# Designing a minibinder for a pyridoxamine 5'-phosphate oxidase family protein

How does a small protein grip a surface where aromatic rings lie among acidic and basic side chains? Covering the rings sheds water, but burying nearby charges without partners costs energy. This is the problem posed by our target, a pyridoxamine 5'-phosphate oxidase family protein from Microbacteriaceae.

Target: MTDAEERPPMREMRSAECWERVEAAPYGRLGTYAGGEMDLFPVNHGVDRFSIVFRTAPGTKLLALTVDQDVLFQVDGIDGDEVFSIVIKGRANRVERDREIEAAERLDLVTWAPGRKDRWVRITPRDVQGRAFTLPAGLARPGG

Starting binder, 89 residues: RKLKVELEVKIENAEVLILEEEEDGDEWVTILVEVKGHVLHIIHVVEIDGKIYVPVEIIRPVKVKVEIKKDEDGEEYVRITVEEPEEDQ

Backbone model:
Amino acid sequence: MTDAEERPPMREMRSAECWERVEAAPYGRLGTYAGGEMDLFPVNHGVDRFSIVFRTAPGTKLLALTVDQDVLFQVDGIDGDEVFSIVIKGRANRVERDREIEAAERLDLVTWAPGRKDRWVRITPRDVQGRAFTLPAGLARPGG
Amino acid sequence: RKLKVELEVKIENAEVLILEEEEDGDEWVTILVEVKGHVLHIIHVVEIDGKIYVPVEIIRPVKVKVEIKKDEDGEEYVRITVEEPEEDQ
């Protein structure tokens, strides 16, 4: 009996593929670094014109950390025979203009922490990097 | 009627993503220009009440030239040229 081990190929994802999978992902994670403290928050995000948008409640640490701040946004998942991870590094700011707020609300995002008078935050991307690994034969996962 | 954009990117190995959409009766074209995942620009072209606006999000320093021209049918289109900056750094 011979176990031939082949390393799953890792590939760098094309930018268009990254955006498609980010938009399809059910939620993402926001990483922040401010005042010497790193934080990680789950966010129910959407994609709007090559930017990440999400809602957060007033008075939260998350909202405070998204005033003109460098952030990291990440999604991962399993799609067919691939496991992927996408990291977007960008700049987070509150959405103030009425037209941008209306556009974000049309995304109809699911809110995990429902609250009245939520504020929208937009992450303008600076770097988009994605990696995907092909699952070994015989280890199938449901996918789109 | 339909907003037309002609794009020339004079940056080696650049990738360009284009999104066309209509919002509240206004036509939008959004263009993302990047190199190996490093986003250089996001360019928006929108026509509102017959006027063309080109808001540009400058993420990294590049040179962007915007011209409004007419095609053979007399319809306006926007020509955008993106190239590396001429100055140091």

All structures and effects here come from computation, not experiment. Each round mutates the best binder so far, called the parent sequence.

## Round 1

Is binding lost with I59L?

Prediction: No, it is preserved. In a binder loop, Ile59 rests against the target's Thr124 and Arg126, while leucine reaches only Thr124. The similar hydrocarbon side chain seems an adequate substitute. The parent sequence stays.

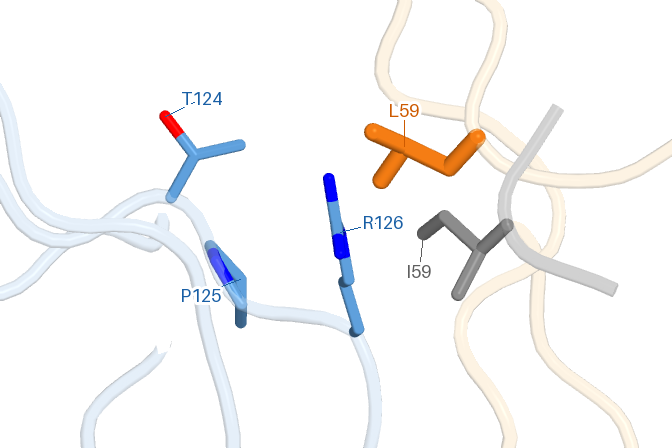
I59L beside Thr124, Pro125 and Arg126, with the old side chain gray, the new one orange and target residues blue. Each close-up shows one of several predicted models, with close polar atoms joined by dashes; a bond that most other predictions lack is treated as absent in the text.

## Round 2

Do T30N, E34D and H38Q damage the interface?

Prediction: No, they likely benefit binding. On binder strand 3, Asn30 keeps threonine's contacts with target Arg49 and Phe50, and the shorter Asp34 still hydrogen-bonds to target Ser15. Gln38 gives up histidine's hydrogen bond to target Asp127.

Elsewhere, binder Glu15 gains hydrogen bonds to target Ser15 and Ala16, and binder Leu17 reaches target Trp19, although some contacts with Arg49 go. No single mutation can take the credit, and all three enter the parent sequence.

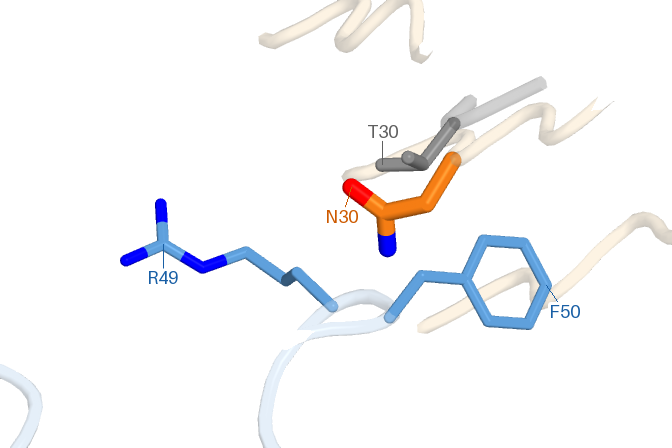
T30N beside target Arg49 and Phe50.

## Round 3

Briefly: E15R with I31R, and binding?

Prediction: Greatly impaired. Binder Glu15 hydrogen-bonds to target Ser15 and Ala16, while Ile31 only grazes target Phe50. The variant has no reliable docked arrangement. Reversing a charge or placing one at a possibly buried position could each be responsible. Neither mutation is kept.

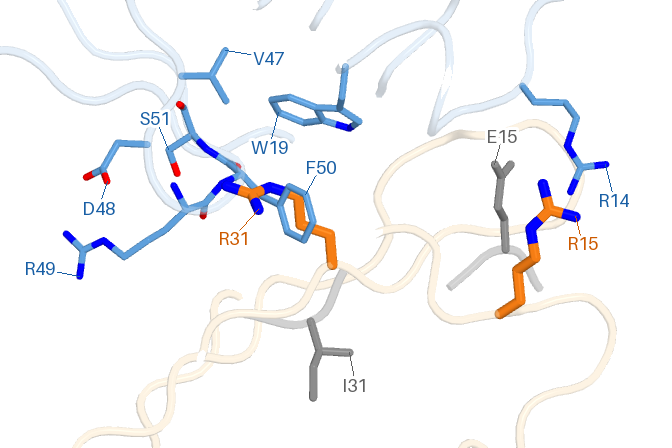
E15R and I31R overlaid on the parent's pose, near target residues including Arg14, Trp19 and Phe50.

## Round 4

Do L32R and K36D hurt binding?

Prediction: Yes, badly, and the binder's placement becomes uncertain. In the parent, Leu32 covers target Trp19 and Phe50, while loop residue Lys36 has no lasting target contact. A charge on that aromatic patch is the likelier culprit, though the two changes are not separated. Both are dropped.

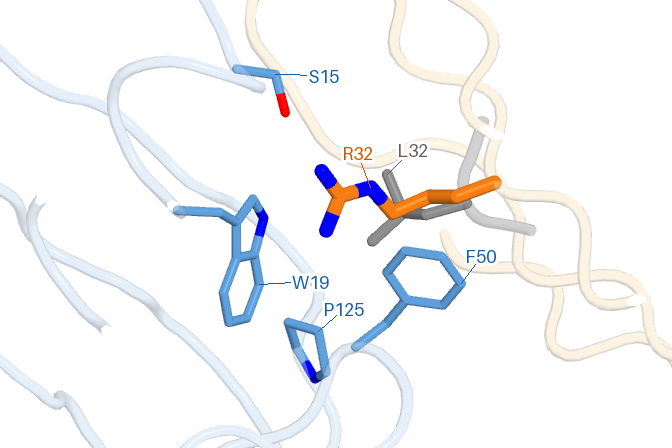
L32R beside target Ser15, Trp19, Phe50 and Pro125.

## Round 5

With D34E and R60H, is binding tightened or loosened?

Prediction: Loosened, by the look of it. Binder position 34 keeps its hydrogen bond to target Ser15. His60, however, loses arginine's salt bridge to target Asp127 and its hydrogen bond to the Arg126 backbone, plausibly because histidine is shorter and mostly uncharged. Binder Glu15 also loses hydrogen bonds. The parent sequence stands.

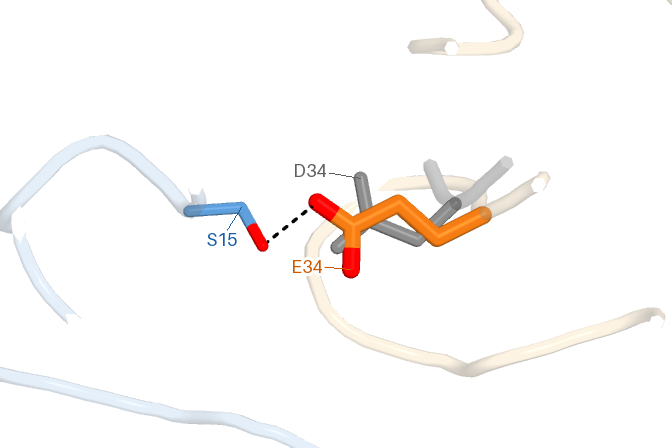
D34E beside target Ser15.

## Round 6

After I31A, does the binder hold the target more or less avidly?

Prediction: Far less avidly, it seems, with no dependable pose. Binder Ile31 scarcely meets target Phe50, so lost contact explains little. Strand side chains alternate direction, and its neighbours 30 and 32 face the target, so Ile31 may point inward and support the fold. Alanine would leave a cavity there. Ile31 stays.

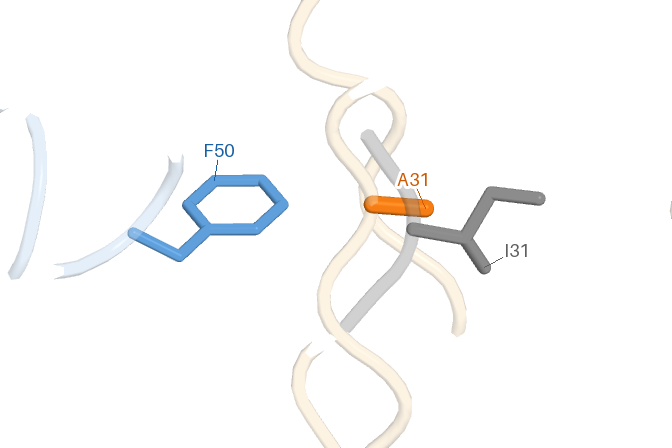
I31A overlaid on the parent's pose, near target Phe50.

## Round 7

Is binding lost with E23W, D26E and L32P?

Prediction: Yes, it declines steeply, and no convincing complex emerges. Tryptophan removes the charge that pairs binder Glu23 with target Arg106, while binder Asp26 has no stable contact to lose. Proline replaces the leucine covering target Trp19 and Phe50, and lacks the backbone NH that strand pairing uses. Blame cannot be assigned, and all three are discarded.

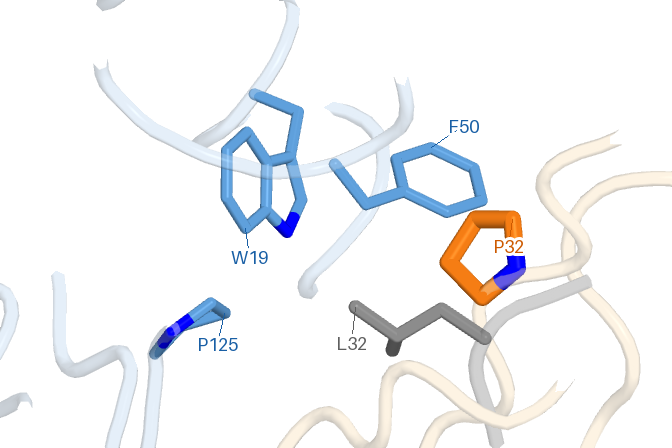
L32P overlaid on the parent's pose, beside target Trp19, Phe50 and Pro125.

## Round 8

Does L19R damage the interface?

Prediction: No, it likely benefits binding. On binder strand 2, Leu19 lies against target Phe50. Arginine keeps that contact and adds a salt bridge to the target's Glu23. Its hydrocarbon stem and charged tip appear well suited to a spot where a ring borders an acid. L19R joins the parent sequence.

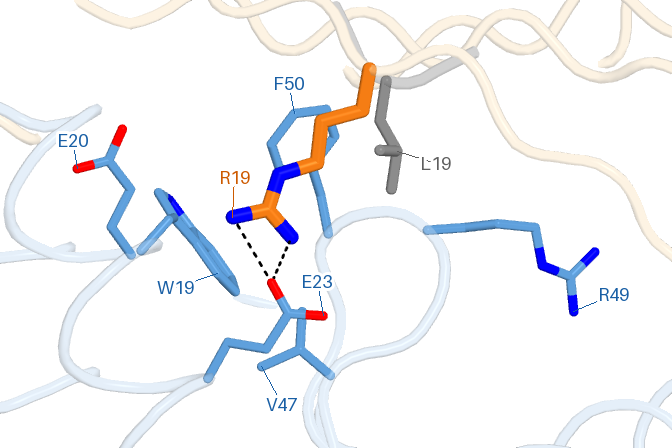
L19R among target residues including Trp19, Glu20, Glu23 and Phe50.

## Round 9

Briefly: E23I with Y53H, and binding?

Prediction: Improved. The binder's Glu23 forms salt bridges with target Arg49 and Arg106 in this parent, but also sits close to the negative target Asp48. Isoleucine trades all this for packing against Arg49. Relief from repulsion may outweigh the lost bridges. Binder position 53 has no regular target contact before or after, yet could contribute indirectly. Both mutations carry forward.

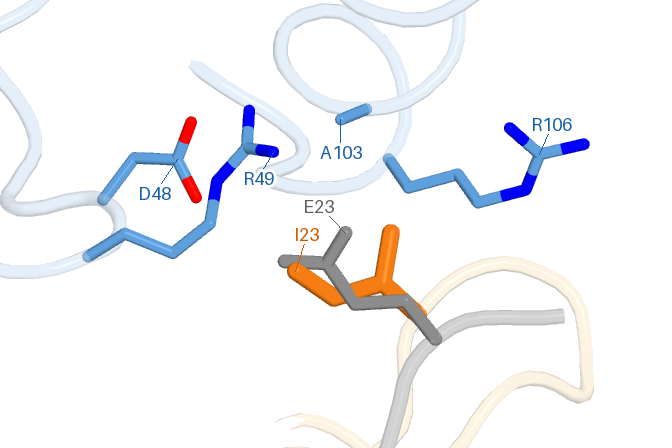
E23I near target Asp48, Arg49, Ala103 and Arg106.

## Round 10

Do L17F, N30K and E57R hurt binding?

Prediction: Yes, severely, leaving no trustworthy pose. Binder Leu17 nestles among target Ser15, Ala16, Trp19 and Phe50, where phenylalanine may be too bulky. Lysine in place of Asn30 would bring positive charge beside target Arg49. Binder Glu57 only brushes target Thr124. The causes remain entangled, and none of the mutations is kept.

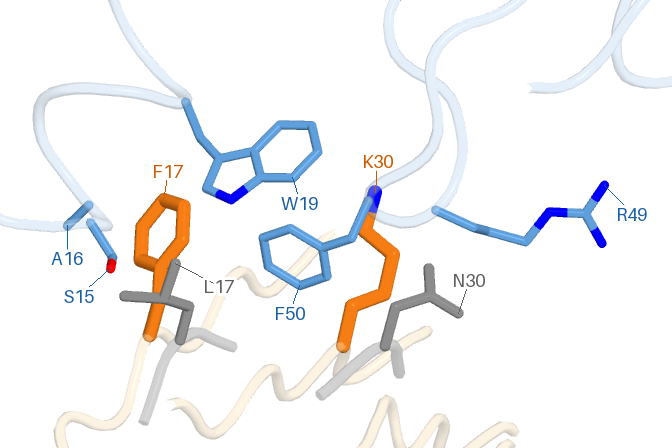
L17F and N30K beside target Ser15, Ala16, Trp19, Arg49 and Phe50.

## Round 11

With H41V and P55I, is binding tightened or loosened?

Prediction: Tightened, by the look of it. Neither binder position touches the target consistently, before or after, and binder Ile42 loses contact with target Phe50, so contacts do not explain the gain. Valine and isoleucine favor strands and may steady the binder's strands 4 and 5. Both enter the parent sequence.

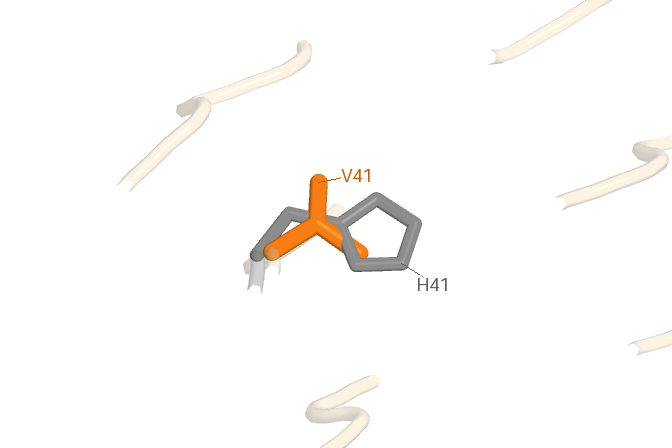
H41V, with no target residue close enough to draw.

## Round 12

After E15D and V39I, does the binder hold on more or less avidly?

Prediction: Apparently neither. The shorter Asp15 loses glutamate's hydrogen bonds to target Ser15 and Ala16. Ile39, like valine, packs against target Pro125 and Arg126 and bonds backbone to backbone with Arg126. Binder Ile42 regains target Phe50, so losses and gains may cancel. The parent sequence stays.

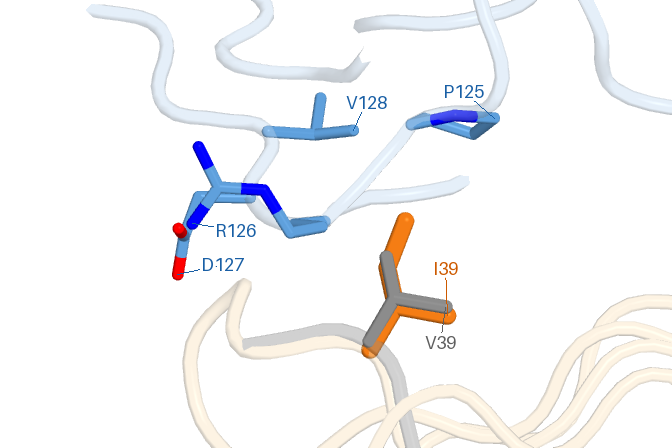
V39I beside target Pro125, Arg126, Asp127 and Val128.

## Round 13

Is binding lost with E21D and L32P?

Prediction: Yes, it declines sharply. Binder Glu21 lies along target Arg49 and hydrogen-bonds to its backbone, contacts that the shorter aspartate cannot maintain. Pro32 keeps target Phe50 but loses Trp19, and may distort its strand. Either mutation could matter, and neither is kept.

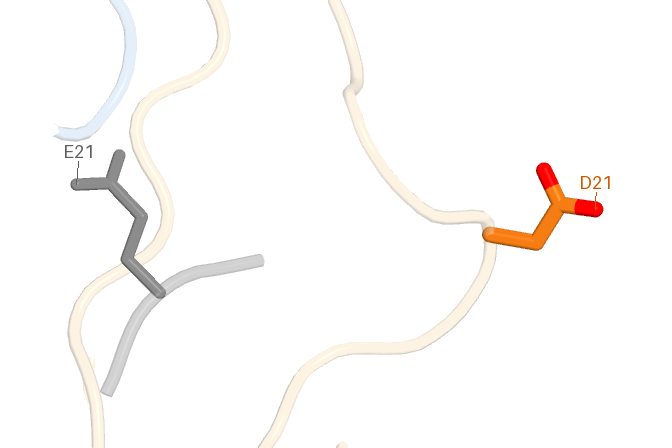
E21D, with the parent overlaid on the new pose and no target residue close enough to draw.

## Round 14

Does K36E damage the interface?

Prediction: No, binding likely holds. In this parent, binder Lys36 makes a backbone hydrogen bond to target Gln129, and glutamate preserves it. That probably explains why reversing the side chain's charge matters little. The parent sequence is unchanged.

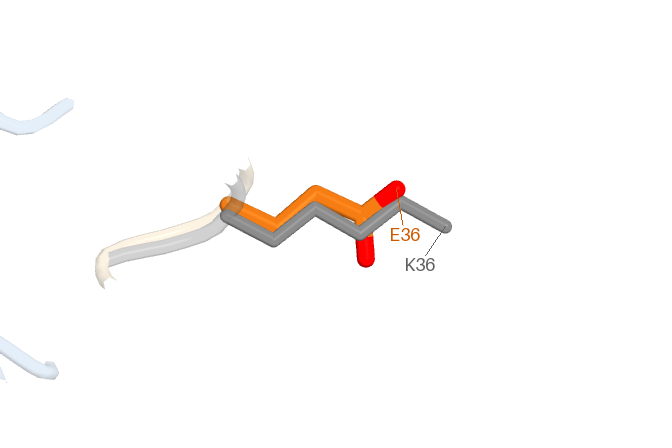
K36E, with no target residue close enough to draw.

## Round 15

Briefly: I31Y with L32Y, and binding?

Prediction: Greatly impaired, with no credible docking. Tyrosine is larger and more polar than either original residue. It may crowd the binder's interior at position 31, or fit poorly where Leu32 meets target Trp19 and Phe50. Both mutations are dropped.

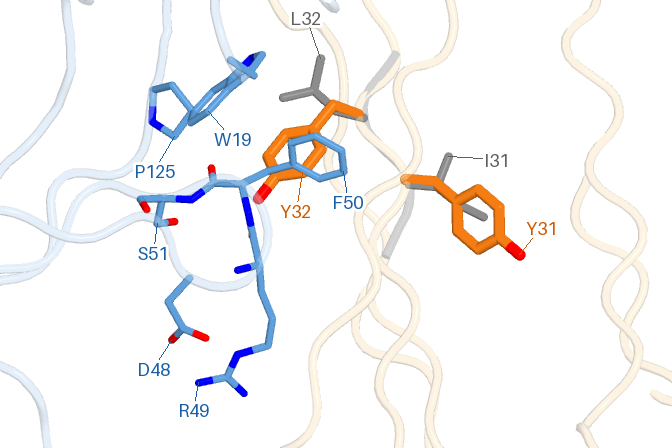
I31Y and L32Y overlaid on the parent's pose, near target residues including Trp19, Phe50 and Pro125.

## Round 16

Do R1G and K10N hurt binding?

Prediction: No, binding is essentially unchanged. Both binder positions lie in loops without persistent target contact before or after, so their charges seem dispensable. The parent sequence stays.

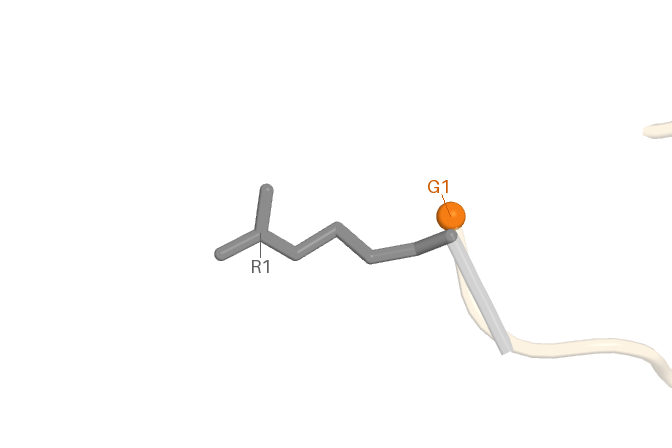
R1G, with no target residue close enough to draw.

## What this target wants

The best design comes from round 11 and is predicted to bind far better than the start. It carries L19R, E23I, T30N, E34D, H38Q, H41V, Y53H and P55I.

Final binder: RKLKVELEVKIENAEVLIREEEIDGDEWVNILVDVKGQVLVIIHVVEIDGKIHVIVEIIRPVKVKVEIKKDEDGEEYVRITVEEPEEDQ

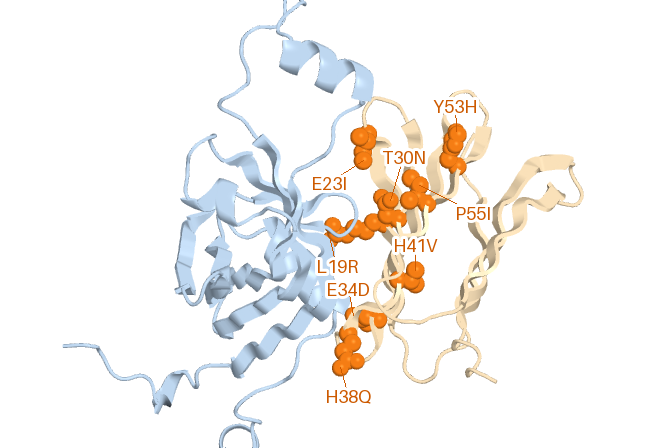
The final complex, with the target pale blue, the binder pale orange and side chains changed from the start as orange spheres.

The predictions favor medium-sized nonpolar side chains, binder Leu17 and Leu32, over target Trp19 and Phe50. At the rim, they favor binder Arg19 paired with target Glu23, and binder Ile23, Trp28, Asn30 and Glu21 along target Arg49. Binder Glu15 and Asp34 supply hydrogen bonds at target Ser15, though those from Glu15 appear negotiable.

Along the target's strand, binder Gly37 and Val39 pair backbones with Val128 and Arg126, while binder Arg60 offers a long, positive side chain to target Asp127. Away from the interface, the predictions favor keeping binder Ile31 and the strand-forming pair Val41 and Ile55.

They argue against shrinking Ile31 and, from combined mutations only, against charged or bulky replacements at 31 and 32, proline at 32, a larger residue at 17, lysine at 30 and shorter side chains at 21 and 60.